The target was a bacterial acylphosphatase.

Target sequence: MPVSHMFISGRVQGVGFRYFVARLASKYSVCGFVRNLANGDVEVYAEGEEKELDEFRSKVKTGPSHALVVRVAENGVPIMSSNFKSFDILEDE

Starting nanobody, numbered sequentially: QVQLQESGGGLVQAGGSLRLSCAASGSDFKLYEMGWYRQAPGKQREFVAISISGRTRYAGSVKGRFTISRDNAKNTVYLQMNSLEPEDTAVYYCNVLTSVENYWGQGTQVTVSA

A model of the two together, with the target as the first chain:
Amino acid sequence: MPVSHMFISGRVQGVGFRYFVARLASKYSVCGFVRNLANGDVEVYAEGEEKELDEFRSKVKTGPSHALVVRVAENGVPIMSSNFKSFDILEDE
Amino acid sequence: QVQLQESGGGLVQAGGSLRLSCAASGSDFKLYEMGWYRQAPGKQREFVAISISGRTRYAGSVKGRFTISRDNAKNTVYLQMNSLEPEDTAVYYCNVLTSVENYWGQGTQVTVSA
């Protein structure tokens, strides 16, 4: 099961980005979390099936219409099983 | 700028153990992903283990044998490798994902003899 971990920079807070990601996670059946960071970035961590996760990751990088994504720093890795049962919006860090 | 220093590789017989370390220079990496990848001769680099926000994830081939841990005070990630097999022979790379970019160490050779 692949993993996608992203730090997303730009005009990405205060534009509905976290809710956009949570809706995508539901649509593509991925688990994990999203949160705002104090440096202005959005952090996304997602686990899911390869095909759905690839589409999720691609859509997240586009962002909602109010956002401007300038940079995405990311890793993607395969794992055997997921430790998440849902996709959550976490407290800001 | 992030620099990674790996150590702990070497030659070991099958069934043995090694502990890899990777020290990351710079400021606090508590929020960042730290992990281990490996590359065997003639193969693509493959994931081994990651540590993110107190959570750990492993490749299926190493689960139950390898344990990743980190010491945030030292900005250091470890890989405890037990029950080593010849198929674990590879160059092991430390990796840190920050909000700026993905950083890689120089690699440390692990060789497991039958």

All structures and binding effects described here were computed, not measured.

The first candidate changed isoleucine 52 to glutamine in CDR2 of the starting nanobody, which had no reliably modelled binding mode. The substitution was predicted to reduce affinity. The candidate's placement was equally uncertain, so no contact could explain the result.

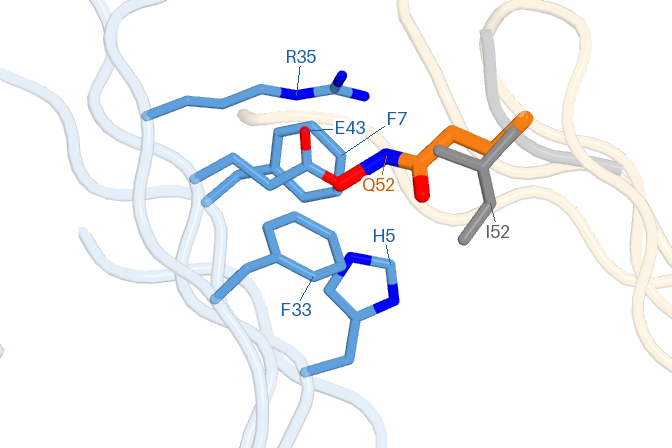
Isoleucine 52 to glutamine near target His5 and Phe33, with the earlier binder superposed; the old side chain is gray, the new one orange and target residues blue. Here and below, any dashes link polar atoms that lie close in one sampled model; some don't hold up in repeat predictions, and the text doesn't count them.

Arginine 55 to leucine, also in CDR2, was likewise made without dependable contacts for the old residue. It was classified as strongly affinity-enhancing in the prediction and became the working design. Leu55 lay against target Phe33, Tyr45 and Phe84, aromatic residues that probably suited a compact hydrophobic group better than a long, charged one.

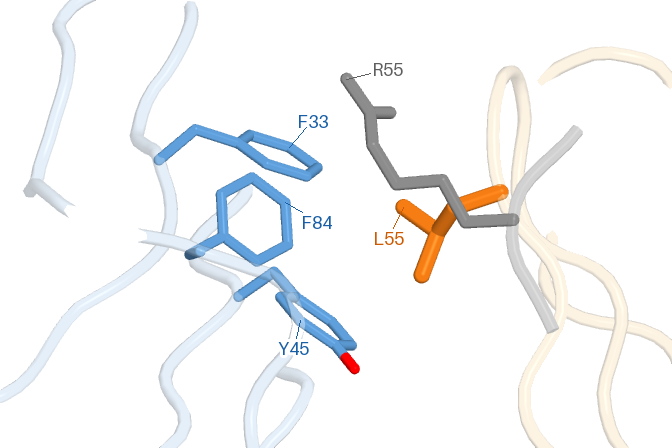
Arginine 55 to leucine beside target Phe33, Tyr45 and Phe84.

Serine 53 to leucine replaced a CDR2 residue that hydrogen-bonded to target Glu93. Predicted binding strength fell sharply. The binder could no longer be placed reliably, perhaps because this background depended on the serine hydroxyl.

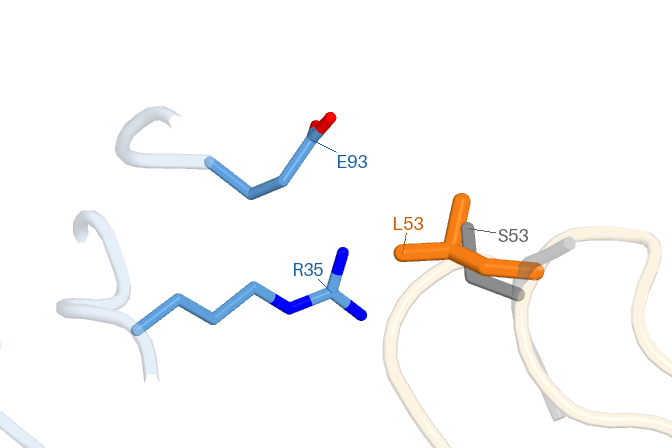
Serine 53 to leucine near target Arg35 and Glu93.

Glutamate 33 to aspartate shortened a CDR1 side chain that hydrogen-bonded to target His5 and Asn75. The computed result was worse. Asp33 kept only the His5 bond, and binder Tyr37 lost target Asn75 and Val77. New bonds from binder Tyr32 to target Asn39 and Asp41 apparently did not compensate.

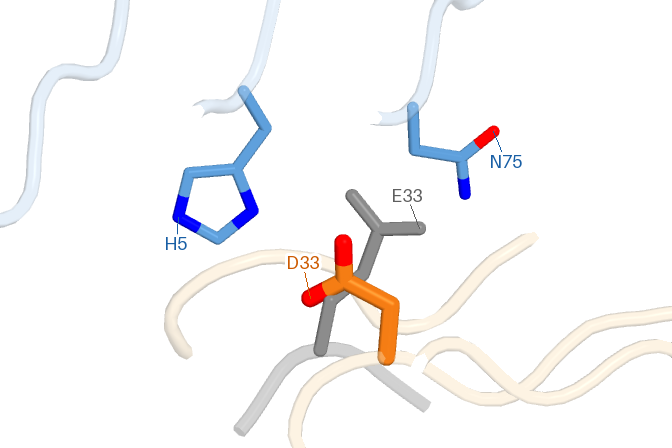
Glutamate 33 to aspartate with target His5 and Asn75.

The next candidate combined lysine 30 to arginine, serine 53 to leucine and arginine 57 to phenylalanine. Lys30 had no consistent partner, and Ser53 bonded to target Glu93. Arg57 hydrogen-bonded to target Tyr45, formed a salt bridge with Glu47 and rested on Ile79 and Asn83. The combination was predicted to reduce affinity greatly. No dependable complex emerged, and Leu53 alone had already produced such a loss, so the other substitutions could not be judged.

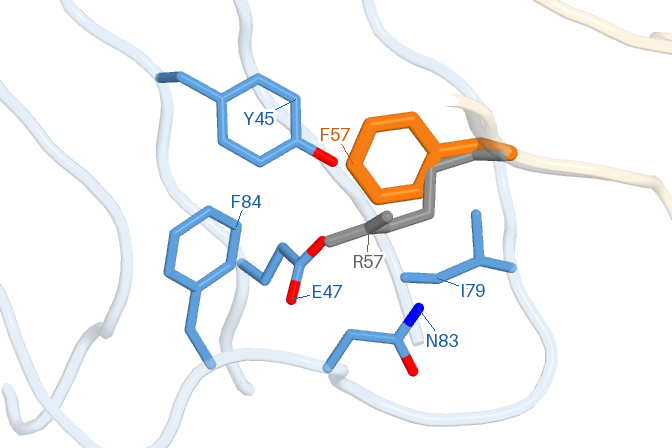
Arginine 57 to phenylalanine, superposed on the earlier complex, near target Tyr45, Glu47 and Ile79.

Tyrosine 32 to valine removed a CDR1 ring lying against target Phe7. The prediction classed it as strongly affinity-reducing. With the binding mode unresolved, either lost aromatic contact or an awkward fit of the branched valine could have been responsible.

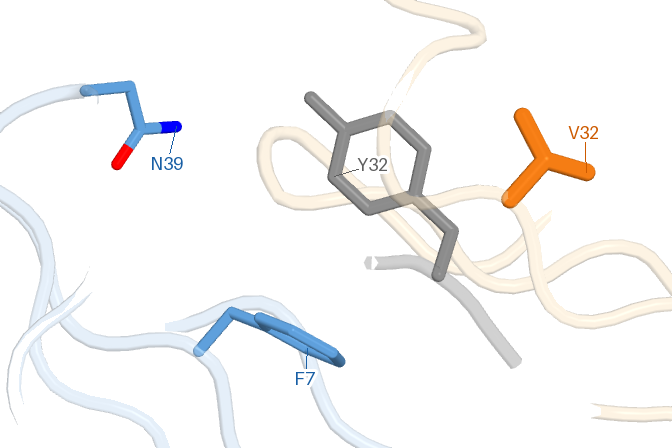
Tyrosine 32 to valine near target Phe7 and Asn39.

Serine 53 to tyrosine put a bulky ring in place of the side chain bonded to target Glu93. Modelled binding weakened greatly, and the binder's position became uncertain. As with leucine, this background seemed to accommodate a larger residue poorly.

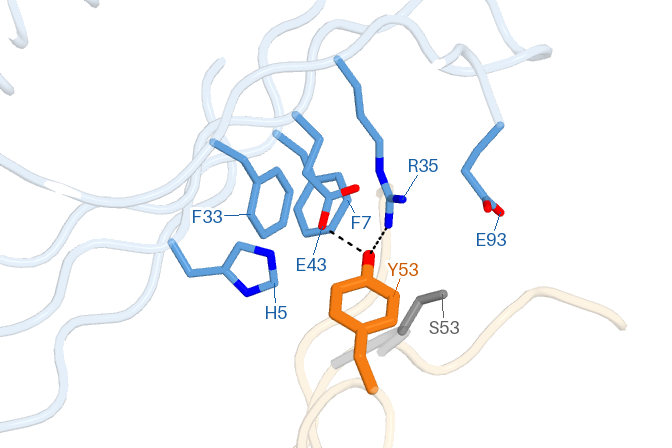
Serine 53 to tyrosine among target His5, Phe33, Arg35 and Glu93.

Leucine 97 to phenylalanine enlarged a CDR3 residue nestled against target His5, Phe7, Ala73 and Glu74. The computed verdict was far worse. No reliable arrangement remained, suggesting that the rigid ring did not fit the space leucine occupied.

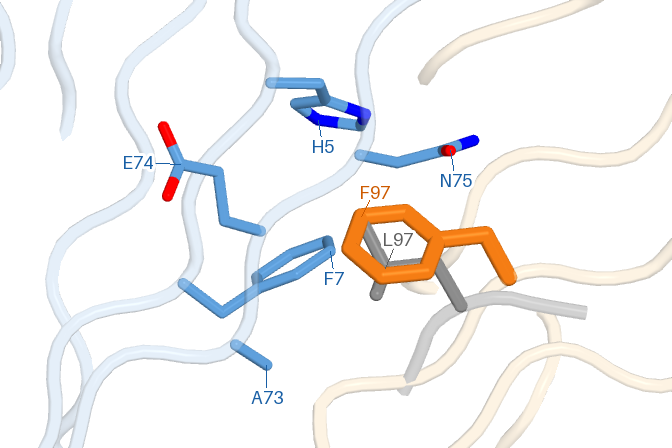
Leucine 97 to phenylalanine against target His5, Phe7, Ala73 and Glu74.

Isoleucine 52 to leucine, leucine 97 to phenylalanine and valine 100 to leucine were then tested together. Ile52 lay on target His5 and Tyr45, Leu97 filled the site just described, and Val100 grazed target Arg71 and Ala73. Affinity was predicted to drop steeply. The complex was again poorly defined, a result that Phe97 alone could have accounted for.

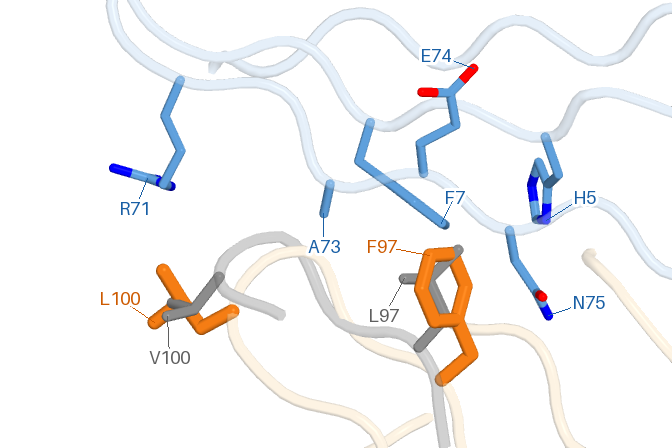
Leucine 97 to phenylalanine and valine 100 to leucine near target Phe7, Arg71 and Ala73.

Isoleucine 50 to threonine introduced a hydroxyl at a CDR2 position that only brushed target Val77. It was classed as strongly detrimental to predicted affinity, and the binder lost its defined placement. So light a contact hardly explained this, although Ile50 may have supported neighbouring binder residues.

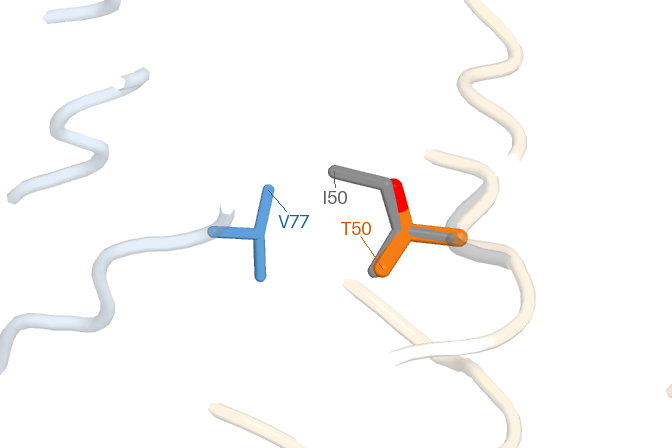
Isoleucine 50 to threonine, superposed on the earlier complex, beside target Val77.

Another candidate joined phenylalanine 29 to aspartate, glutamate 33 to aspartate and arginine 57 to phenylalanine. Phe29 had no regular partner, Glu33 bonded to target His5 and Asn75, and Arg57 engaged target Tyr45, Glu47, Ile79 and Asn83. Predicted binding strength grew, and all three substitutions entered the working design.

Asp29 stayed out of steady contact, while Asp33 now held both hydrogen bonds and also pressed against target His5. Phe57 settled on target Val3, Val77 and Ser81, and binder Phe47 gained target Ile79, though binder Tyr37 lost Asn75 and Val77. Added hydrophobic packing plausibly outweighed the lost salt bridge, but no single substitution could be credited.

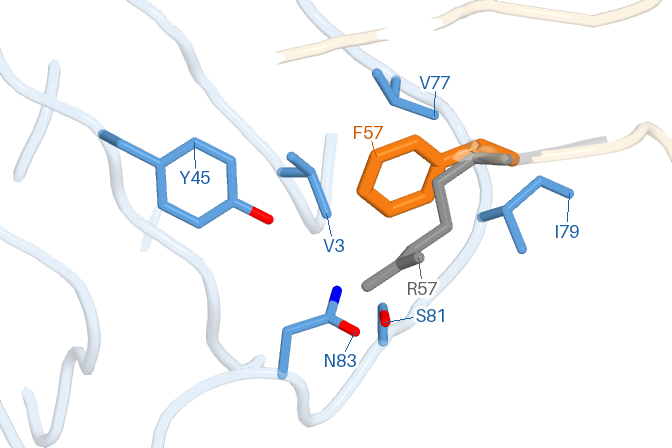
Arginine 57 to phenylalanine, with the earlier binder superposed, near target Val3, Val77 and Ser81.

Phenylalanine 57 to valine shrank the side chain covering target Val3, Val77 and Ser81. The prediction was worse. Val57 reached only target Ile79, which binder Phe47 no longer touched. Hydrophobicity was apparently insufficient without the breadth of the ring.

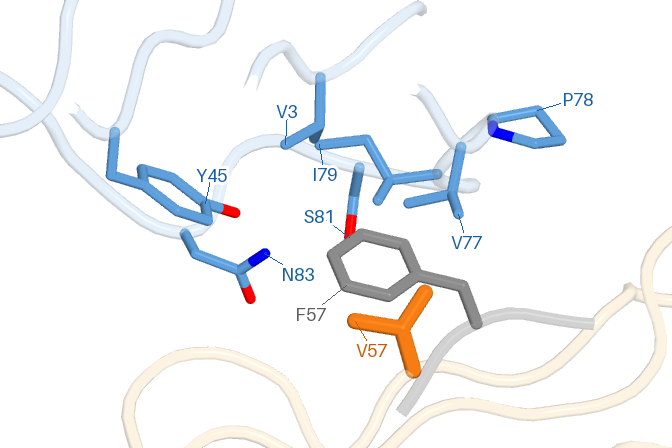
Phenylalanine 57 to valine near target Val3, Val77, Ile79 and Ser81.

In CDR3, asparagine 95 to histidine accompanied serine 99 to lysine and asparagine 102 to arginine. Asn95 skimmed target Asn75, Ser99 touched target Phe7 and hydrogen-bonded to Asn39, and Asn102 bonded to the backbone of target Glu74. The set was predicted to lower affinity severely and gave no trustworthy complex. Larger, basic side chains may have disrupted these short polar contacts, but their separate effects were unknown.

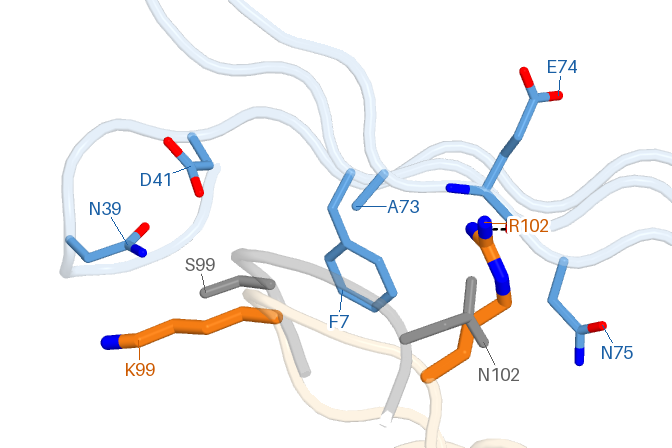
Serine 99 to lysine and asparagine 102 to arginine near target Phe7, Asn39 and Glu74.

Isoleucine 52 to glutamine was revisited, now with Ile52 resting on target His5 and Tyr45. Its predicted class was strongly affinity-reducing. Gln52 retained only His5, and binder Phe47, Leu55 and Phe57 lost target Ile79, Asn83 and Val77, respectively. The polar amide probably loosened the surrounding hydrophobic cluster.

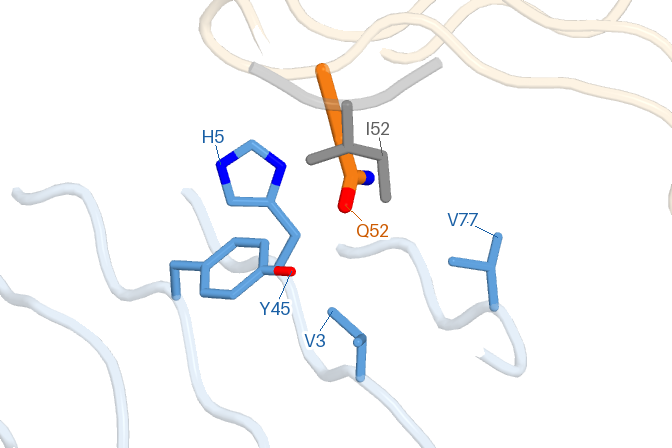
Isoleucine 52 to glutamine beside target His5 and Tyr45.

Tyrosine 32 to glycine removed the whole side chain from its contact with target Phe7. Predicted binding strength stayed about the same, and the working design kept tyrosine. Gly32 scarcely reached Phe7, while binder Ser53 gained a hydrogen bond to target Glu43. The ring thus seemed dispensable here, so the earlier valine result may have reflected branching or the different background.

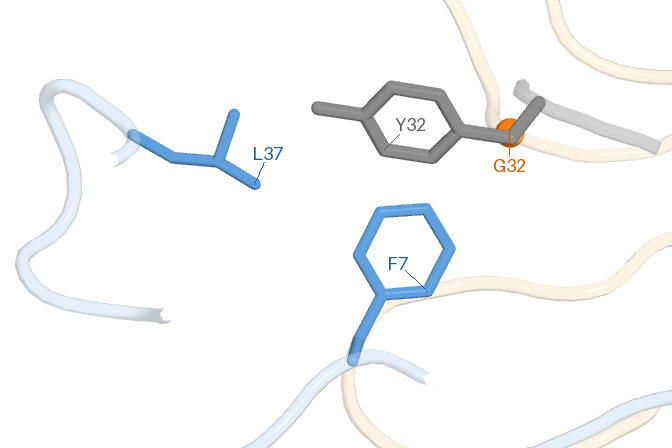
Tyrosine 32 to glycine near target Phe7 and Leu37.

Leucine 97 to isoleucine moved the branch point of a residue now contacting target Phe7, Ala73, Glu74 and Asn75. The computed outcome was far worse. Ile97 kept only Asn75, and binder Asp33 lost its bond to that residue. Together with the phenylalanine result, this suggested a site selective for shape as well as hydrophobicity.

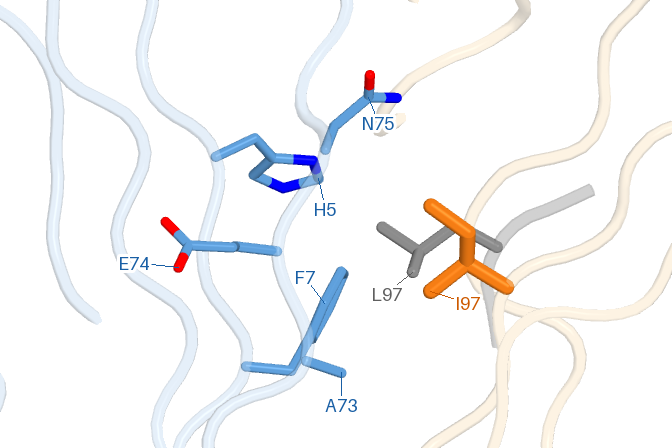
Leucine 97 to isoleucine among target Phe7, Ala73, Glu74 and Asn75.

Serine 53 to leucine was tried again, with Ser53 now only grazing target His5, Phe33 and Glu43. Compared with the working design, it was predicted to enhance affinity, and it was retained. Leu53 packed against target His5, Phe33 and Tyr45, while binder Leu55 gave up Tyr45. The reversal probably arose because serine no longer bonded to target Glu93, leaving leucine free to cover the aromatic surface at little cost.

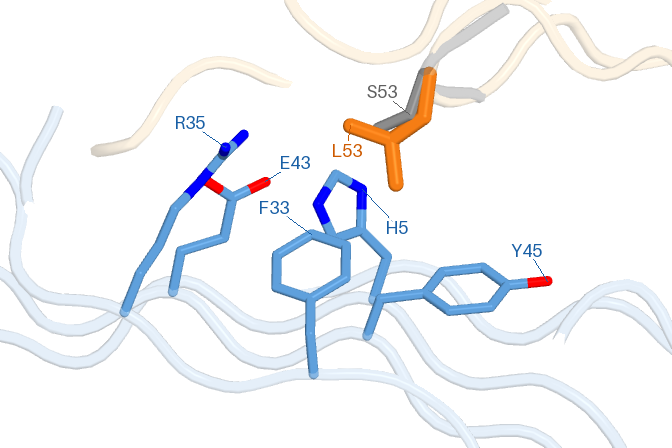
Serine 53 to leucine against target His5, Phe33 and Tyr45.

This candidate was the best overall, with a confidently modelled interface and far stronger predicted binding than the start. It carried phenylalanine 29 to aspartate, glutamate 33 to aspartate, serine 53 to leucine, arginine 55 to leucine and arginine 57 to phenylalanine.

Final sequence: QVQLQESGGGLVQAGGSLRLSCAASGSDDKLYDMGWYRQAPGKQREFVAISILGLTFYAGSVKGRFTISRDNAKNTVYLQMNSLEPEDTAVYYCNVLTSVENYWGQGTQVTVSA

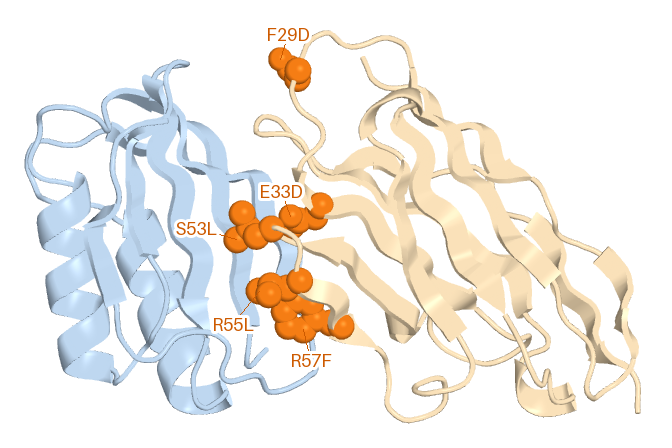
The whole final complex, with the target pale blue, the binder pale orange and side chains differing from the start as orange spheres.

Overall, the predictions favored hydrophobic coverage of the target's strands. Binder Ile52 and Leu53 covered the aromatic patch of target His5, Phe33 and Tyr45, with Leu55 nearby on target Asn83. A broad ring at binder position 57, alongside Phe47 and Ile50, covered the region around target Val77, and position 97 called specifically for leucine between target Phe7 and Asn75. Short polar side chains completed the interface: binder Asp33 bonded to target His5 and Asn75, Ser99 to Asn39, and Asn102 to the Glu74 backbone.

The predictions disfavored polar replacements at binder positions 50 and 52, arginine at 55, valine at 57, reshaping of Leu97 and the bulkier, basic CDR3 combination. Position 32 tolerated glycine but, in an earlier background, not valine. Asp33 and Leu53 were favored only in the company of other substitutions, so an unfavorable prediction was worth revisiting once the surrounding interface had changed.